User: A tryptophan sits in a loop beside a helical patch on my target, a coil containing protein from an unclassified Caudoviricetes virus. I have an antibody Fv modelled against that patch.

Target: MSMFKMHDSDPINMKETKRVDWPFKNMEVGQTVEIGSEHNEMFQKARIAAHALASTKRWKFSTDLGSNGSLYIKRTA

Starting Fv: VH: EVQLQQSGAELVKPGASVKLSCTASGFTFTEYLIHWVKQRPEQGLEWIGRIDPEDGDTRYDPKFQGKATITADTSSNSAYLQVSSLTSEDTAVYYCARNDFDNNAMDYWGQGTSVTVSS VL: DIQMTQTTSSLSASLGDRVTISCRASQDISNFVNWYQQKPDGTVKLLIYYSYYLDSGVPSRFSGSGSGTDYSLTISNLEQEDVATYFCQQSDSALLTFGGGTKLEIK

In silico complex, binder last:
Amino acid sequence: MSMFKMHDSDPINMKETKRVDWPFKNMEVGQTVEIGSEHNEMFQKARIAAHALASTKRWKFSTDLGSNGSLYIKRTA
Amino acid sequence: EVQLQQSGAELVKPGASVKLSCTASGFTFTEYLIHWVKQRPEQGLEWIGRIDPEDGDTRYDPKFQGKATITADTSSNSAYLQVSSLTSEDTAVYYCARNDFDNNAMDYWGQGTSVTVSS
Amino acid sequence: DIQMTQTTSSLSASLGDRVTISCRASQDISNFVNWYQQKPDGTVKLLIYYSYYLDSGVPSRFSGSGSGTDYSLTISNLEQEDVATYFCQQSDSALLTFGGGTKLEIK
């Protein structure tokens, strides 16, 4: 059900819905969200949503595809 | 049904100001950005700026800084564009559009409001 | 400021044709390109976001492609309802910009 795993730097589980409730708006600088490889179909949409939020709020995110196949999105500013 | 209903056509004199409205229905107004886009006769689309209705934050193309003012009223689900010190260069159709985070694009547009500046 | 250039301002084609409309950005925009259709009556609709995703309800004869600075919209099996002006738009920058548009007519 969840696409993302939020840490403190830890990911948070998200329920998949008609409209994805992305966790990015609630991230503090330094936090990282992990999206497991079983949700790889959502990776590009996650990048798009993070990019849109960064532009809107004047924030920065970095993204990284981990060796385990997970997508990591970190708020860096 | 998602809709952005824009106010009616305006005929205005040079030097005046005009305030255009864009009323949203069928979606949660505070969850989307509202953009304003200008199209002069026989010309392309030109981004003016946008507002985040949740906190009132605005961003403008530098060409419109001081010329355009974008506001929102969450109680009426409406965004507004005010254009000041009107000249013939301001004769255009003005569109509002919402921005969907899921596609990072202007996925619904209003019908446009025609503004004619005549001496 | 990111400039979006559509060098073809108008295009004429026949029903059933395959047409491609090009758009070039002044810098790499990492697929943050949207395509819009403006009908002759002024109605504007989103067709494609993020270079290649079709918006909901858009016919599959529309497709998008590209990378870096070079992007395109392709319409296969051209229909009469496709008479419109097509605009690319970048959203890589917070200062959004549109291409100049390509007017498509059917001969």

Expert: The structures are computed, and each mutation's effect is inferred from how a model rates the interface, so nothing here is measured. HC and LC mark the binder's heavy and light chains, each numbered sequentially; residues without a chain label are the target's. Each trial is compared with the reference, the best design so far.

User: How does HC Asp52→Tyr + HC Asp102→Gln change affinity?

Expert: It is predicted to raise it greatly, and this becomes the reference. In CDR-H2, HC Tyr52 trades a salt bridge with Lys57 for packing against Thr56. In CDR-H3, HC Asp102 only grazed the target, whereas the longer, neutral glutamine lies against Arg19 and hydrogen-bonds to Trp22 and the Val20 backbone. Either mutation could account for the gain.

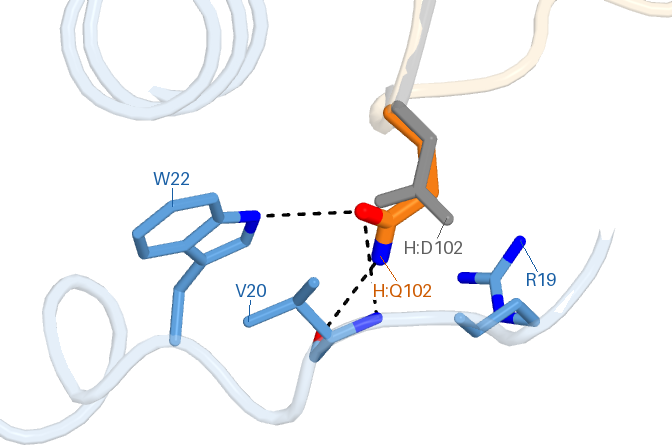
HC Asp102→Gln near Arg19, Val20 and Trp22, with the old binder laid onto the new pose, the old side chain gray, the new one orange and target residues blue. In every panel, a dashed line is a polar contact in that particular model; the text follows the consensus of the predictions, so the two can differ.

User: Should HC Tyr52→Asp + LC Phe32→Tyr be considered a gain-of-binding variant?

Expert: No, it is predicted to lose binding, so the reference stays. HC Asp52 recovers the Lys57 salt bridge but gives up the Thr56 packing, and HC Gln102 loses its hydrogen bond to Trp22. In CDR-L1, LC Tyr32 covers Ile48 and His51 just as phenylalanine did, so I suspect the missing ring at HC 52.

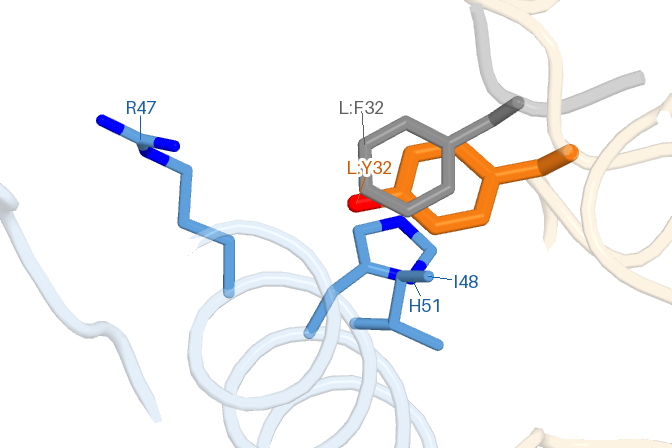
LC Phe32→Tyr beside Arg47, Ile48 and His51.

User: Categorise HC Arg50→Gln + LC Tyr49→Trp + LC Asp55→Pro: affinity-enhancing, reducing or neutral.

Expert: Strongly affinity-reducing in the model, and all are dropped. HC Gln50 removes a positive charge near Arg58 but finds no stable partner. The framework residue LC Trp49 leans on Ile48, which tyrosine only brushed, while LC Tyr53 loses its hold there, so the larger ring may crowd its neighbour. LC 55 makes no lasting contact either way.

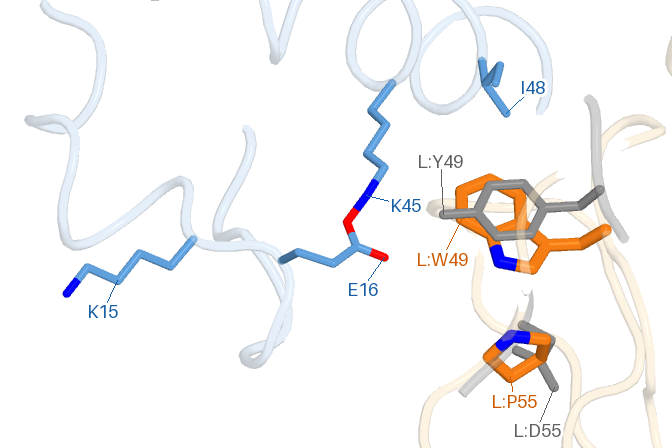
LC Tyr49→Trp + LC Asp55→Pro, shown with Lys15, Glu16, Lys45 and Ile48.

User: Would HC Asn104→Pro + LC Phe32→Tyr be a downgrade?

Expert: No, a predicted upgrade, and both carry forward. HC Pro104 rests on Ala52 as asparagine did, and LC Tyr32 keeps Ile48 and His51. Elsewhere, salt bridges form from HC Glu31 to Arg19 and from HC Asp55 to Lys57, though HC Phe101 loses some packing. Proline may stiffen CDR-H3 in a useful shape, but its share cannot be separated from the tyrosine's.

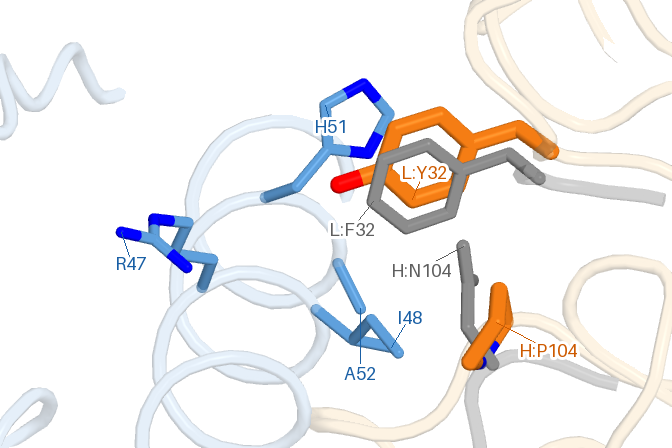
LC Phe32→Tyr + HC Asn104→Pro against Arg47, Ile48, His51 and Ala52.

User: Does HC Asp57→Gln + LC Tyr32→Gly + LC Ser91→Thr improve complementarity?

Expert: No, predicted binding worsens sharply, and the model cannot place this variant reliably. Glutamine lacks the charge that paired HC Asp57 with Arg58, and glycine removes the ring covering Ile48 and His51. Both seem likelier causes than the change at LC Ser91, which only skimmed His51.

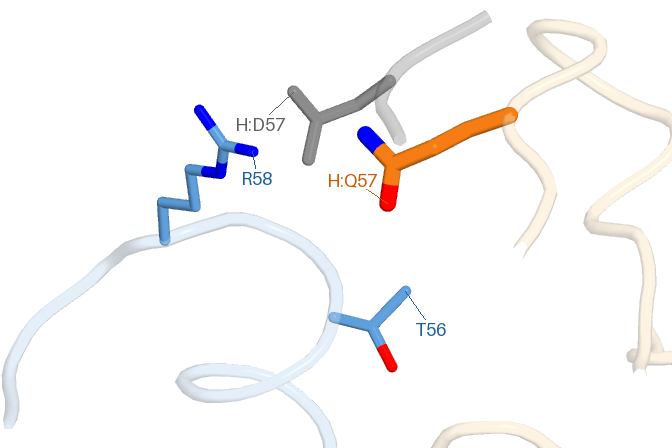
HC Asp57→Gln near Thr56 and Arg58.

User: I'm thinking about HC Tyr32→Phe + HC Leu33→Ala + LC Ser56→Lys. Worth it?

Expert: Probably not; binding is predicted to fall steeply. In CDR-H1, HC Leu33 packed against Thr56, which alanine can hardly reach. CDR-H2 also loses hydrogen bonds to the Ser55 backbone and a salt bridge to Lys57. HC 32 gives up only a faint touch on Arg19, and LC 56 has no steady partner either way, so the shortened leucine is the main suspect.

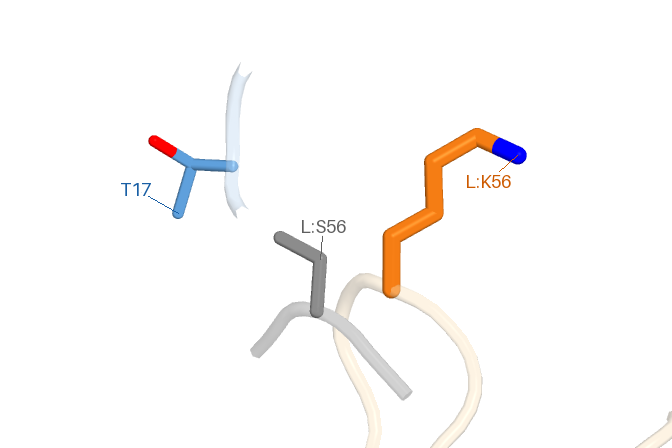
LC Ser56→Lys, shown with Thr17.

User: What does HC Asn103→His + LC Ser91→Lys + LC Asp92→Lys do to affinity?

Expert: It probably raises it, by the prediction, making this the new reference. HC His103 only grazes Ala52, and the CDR-L3 lysines only graze His51, with LC 92 losing its backbone hydrogen bond there. HC Phe101 regains packing on Thr56, while the HC Asp55 salt bridge to Lys57 disappears. These contacts do not explain the gain.

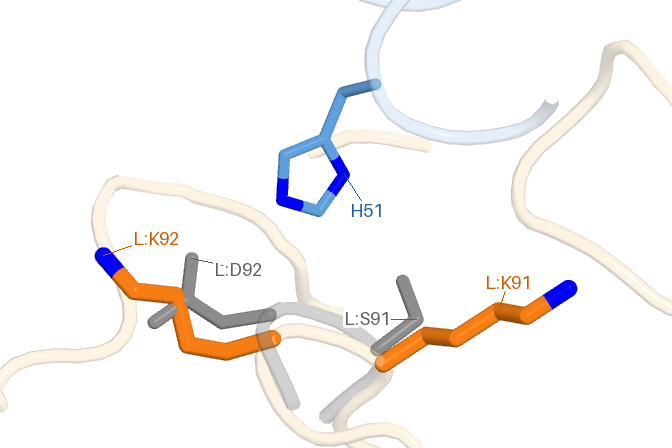
LC Asp92→Lys + LC Ser91→Lys beside His51.

User: Does HC Gln102→Asp count as a gain-of-binding variant?

Expert: Yes, a gain is predicted, and the starting aspartate returns to the reference. Glutamine packed against Trp22 and Leu53, which aspartate touches only lightly. However, HC Tyr52 now hydrogen-bonds to Lys25, and HC Asp55 pairs with Lys57 again. A short acidic side chain may suit the basic surroundings in this version of the loop. This also hints that HC Tyr52 drove the first trial's gain, although the background has changed.

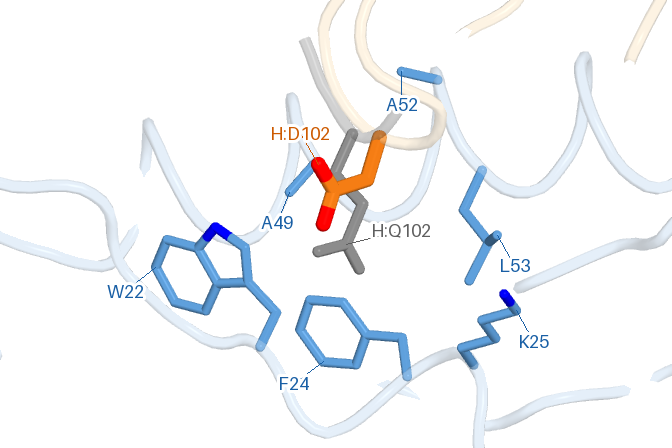
HC Gln102→Asp among Trp22, Phe24, Lys25, Ala49, Ala52 and Leu53.

User: Which category fits LC Tyr32→Gln + LC Tyr49→Arg?

Expert: Affinity-reducing, by a wide predicted margin, with no trustworthy bound arrangement. LC Tyr32 lay against His51, and glutamine offers no comparable flat surface. LC Tyr49 was at the edge of Lys45, where arginine could bring charge repulsion. Both tyrosines stay.

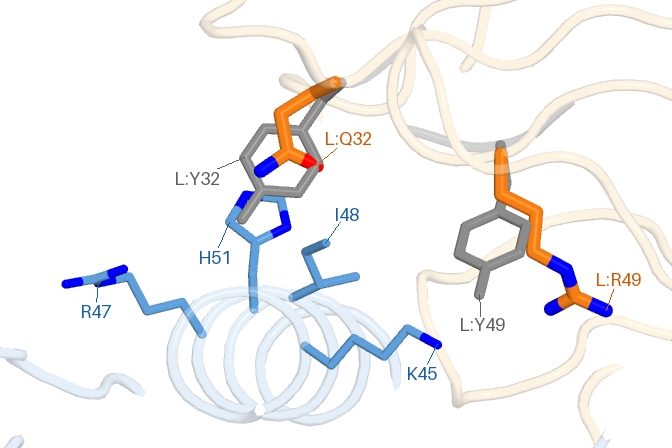
LC Tyr32→Gln + LC Tyr49→Arg, laid onto the earlier design's pose, with Lys45, Arg47, Ile48 and His51.

User: Is HC Asp100→Lys + LC Tyr50→Met a step down from the reference?

Expert: Yes, a large predicted downgrade, and the model no longer settles on a pose. HC Asp100 formed a salt bridge with Arg19, which lysine would be expected to repel. In CDR-L2, LC Tyr50 packed against Gln44 and Ile48, and flexible methionine may cover them less well. Either loss could be enough.

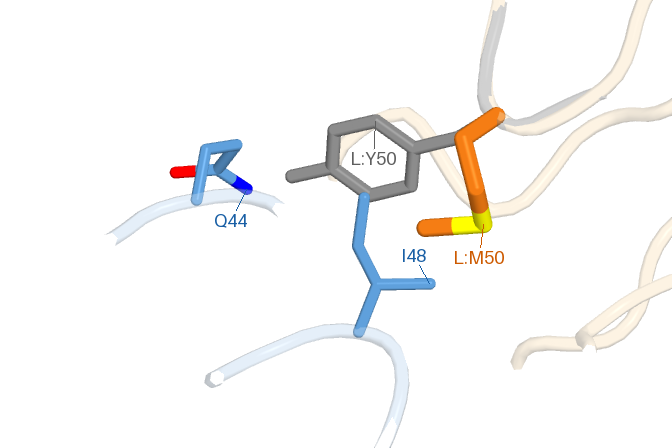
LC Tyr50→Met, laid onto the earlier design's pose, with Gln44 and Ile48.

User: Does HC Arg50→Asn + HC Phe101→His + HC Pro104→Met improve the fit?

Expert: No, computed binding is far weaker, and the placement is uncertain. In the reference, HC Arg50 hydrogen-bonds to the Thr56 backbone, HC Phe101 packs against Lys25 and Leu53, and HC Pro104 sits on Ile48. The mutations shorten the first, make the second more polar and loosen the backbone at the third, so no single cause stands out.

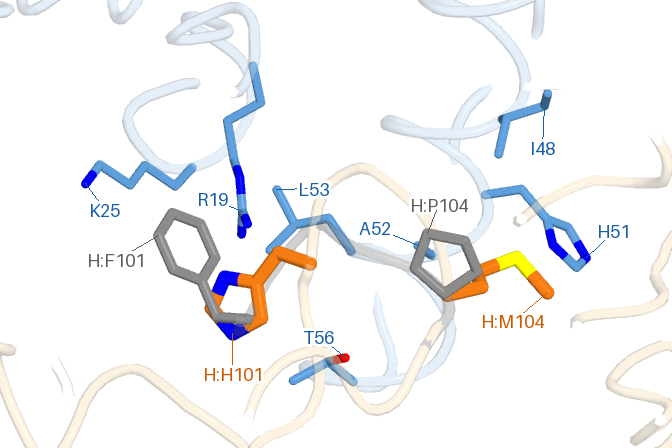
HC Phe101→His + HC Pro104→Met with Arg19, Lys25, Ile48, His51, Ala52, Leu53 and Thr56.

User: Is HC Phe101→Trp worth making?

Expert: Probably not; binding is expected to fall. Tryptophan keeps the packing on Lys25 and Leu53 and the hydrogen bond from its backbone to Thr56. It also reaches Arg19, which gains a salt bridge with HC Asp102. The contacts do not account for the loss, though the bulkier ring may fit less comfortably. Phenylalanine stays.

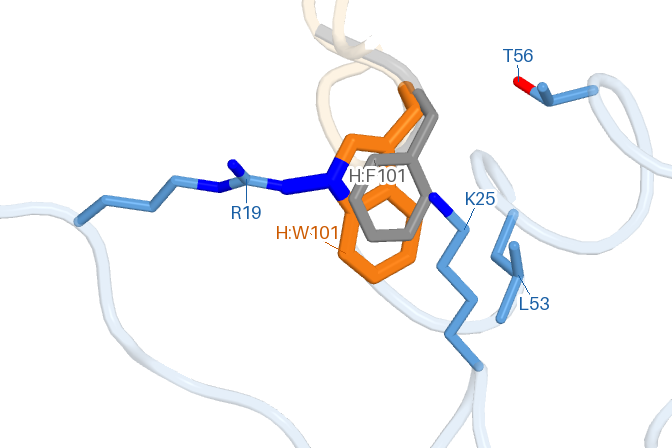
HC Phe101→Trp among Arg19, Lys25, Leu53 and Thr56.

User: How would HC Tyr52→Thr + HC Thr58→Asn + HC Phe101→Tyr change affinity?

Expert: The prediction is that it lowers it. HC Thr52 is too short to keep tyrosine's hydrogen bond to Lys25 or its packing on Thr56 and Lys57. HC Tyr101 shifts its packing from Lys25 and Leu53 to Thr56 and Lys57, while HC 58 keeps its backbone bond to Arg58. HC Asp102 pairs with Lys25, but HC Glu31 and HC Asp55 lose their salt bridges. As in the second trial, removing the ring at HC 52 may be costly.

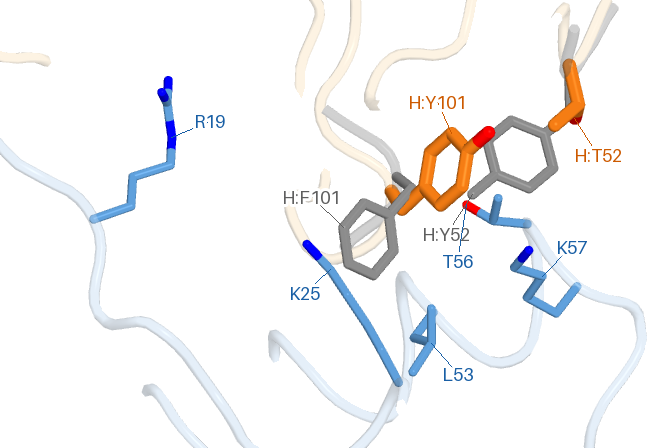
HC Phe101→Tyr + HC Tyr52→Thr with Arg19, Lys25, Leu53, Thr56 and Lys57.

User: Is HC Leu33→Arg + HC Phe101→Ile + LC Ala94→Gly a gain-of-binding variant?

Expert: No, it shows a large predicted loss. HC Arg33 still packs on Thr56 and adds a hydrogen bond, but brings positive charge toward a basic surface. HC Ile101 keeps Leu53 and leans on Thr56 but leaves Lys25, while LC 94 still just brushes Ser55. HC Arg50, HC Tyr52 and HC Asp55 all lose polar contacts, suggesting that CDR-H2 is disturbed.

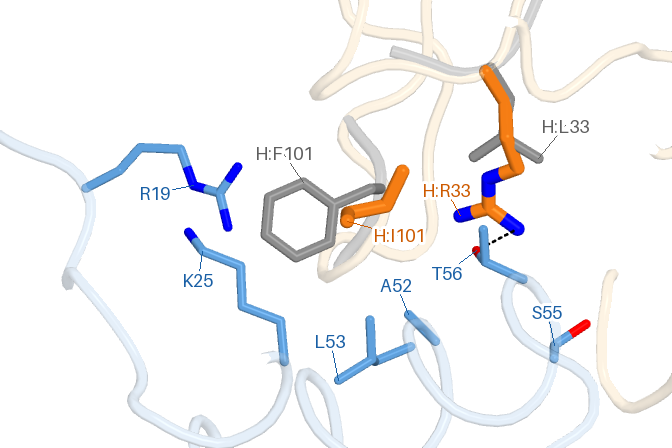
HC Phe101→Ile + HC Leu33→Arg with Arg19, Lys25, Ala52, Leu53, Ser55 and Thr56.

User: How would you classify LC Tyr50→Asp + LC Tyr53→Ile?

Expert: As heavily affinity-reducing in the model, which finds no dependable pose. These CDR-L2 tyrosines shared Ile48, with LC Tyr50 also on Gln44 and LC Tyr53 on Lys45. Aspartate is a poor partner for a hydrophobic side chain, and isoleucine is less broad than a ring, so that cover is probably lost.

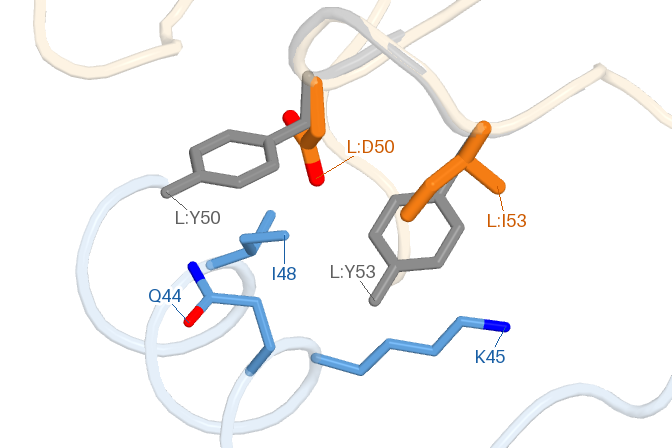
LC Tyr53→Ile + LC Tyr50→Asp, laid onto the earlier design's pose, with Gln44, Lys45 and Ile48.

User: Should HC Arg50→Thr + LC Tyr32→Lys + LC Tyr53→Gln be considered a downgrade?

Expert: Yes, a severe one in the prediction. HC Thr50 loses the hydrogen bond to the Thr56 backbone, LC Lys32 lets go of His51, and CDR-H2 loses contacts with Lys25, Lys57 and Arg58. LC Gln53 still packs on Lys45 and Ile48, so the other mutations look more responsible.

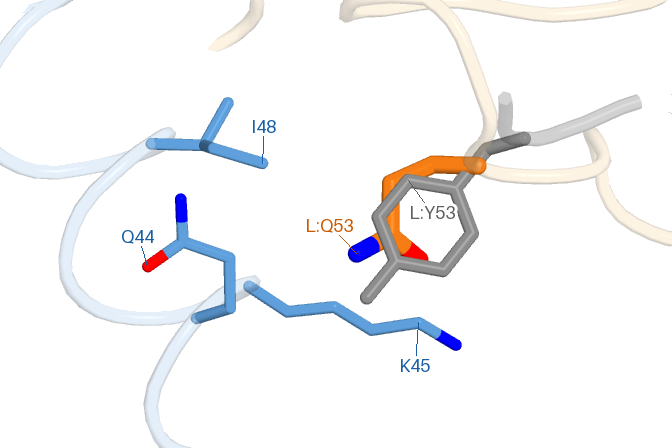
LC Tyr53→Gln beside Gln44, Lys45 and Ile48.

User: Which design is best overall?

Expert: The reference from the eighth trial, with a confidently modelled interface and far better predicted binding than the start. It carries HC Asp52→Tyr + HC Asn103→His + HC Asn104→Pro + LC Phe32→Tyr + LC Ser91→Lys + LC Asp92→Lys.

Final Fv: VH: EVQLQQSGAELVKPGASVKLSCTASGFTFTEYLIHWVKQRPEQGLEWIGRIYPEDGDTRYDPKFQGKATITADTSSNSAYLQVSSLTSEDTAVYYCARNDFDHPAMDYWGQGTSVTVSS VL: DIQMTQTTSSLSASLGDRVTISCRASQDISNYVNWYQQKPDGTVKLLIYYSYYLDSGVPSRFSGSGSGTDYSLTISNLEQEDVATYFCQQKKSALLTFGGGTKLEIK

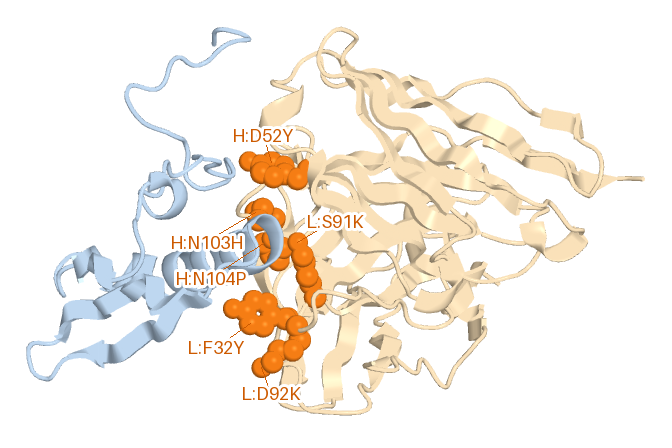
The whole final complex, with the target pale blue, the binder pale orange and side chains that differ from the start as orange spheres.

User: What does this target want from a binder?

Expert: The predictions favor aromatic cover on the helix and acidic partners for the basic residues around it. LC Tyr32, LC Tyr50 and LC Tyr53 cover His51, Ile48, Gln44 and Lys45, with HC Pro104 also on Ile48. HC Leu33 and HC Tyr52 pack on Thr56, and HC Phe101 on Lys25 and Leu53. HC Glu31 and HC Asp100 pair with Arg19, HC Glu54 and HC Asp55 with Lys57, and HC Asp57 with Arg58. Aspartate is preferred to glutamine at HC 102 in the final loop, and HC Arg50 appears worth keeping despite nearby Arg58.

The predictions argue against removing the rings at HC 52, LC 32 and LC 50, replacing HC Leu33, enlarging HC Phe101, or neutralising or reversing the paired acids. Of these warnings, only HC Phe101→Trp was tested alone; the rest are inferred from combined mutations.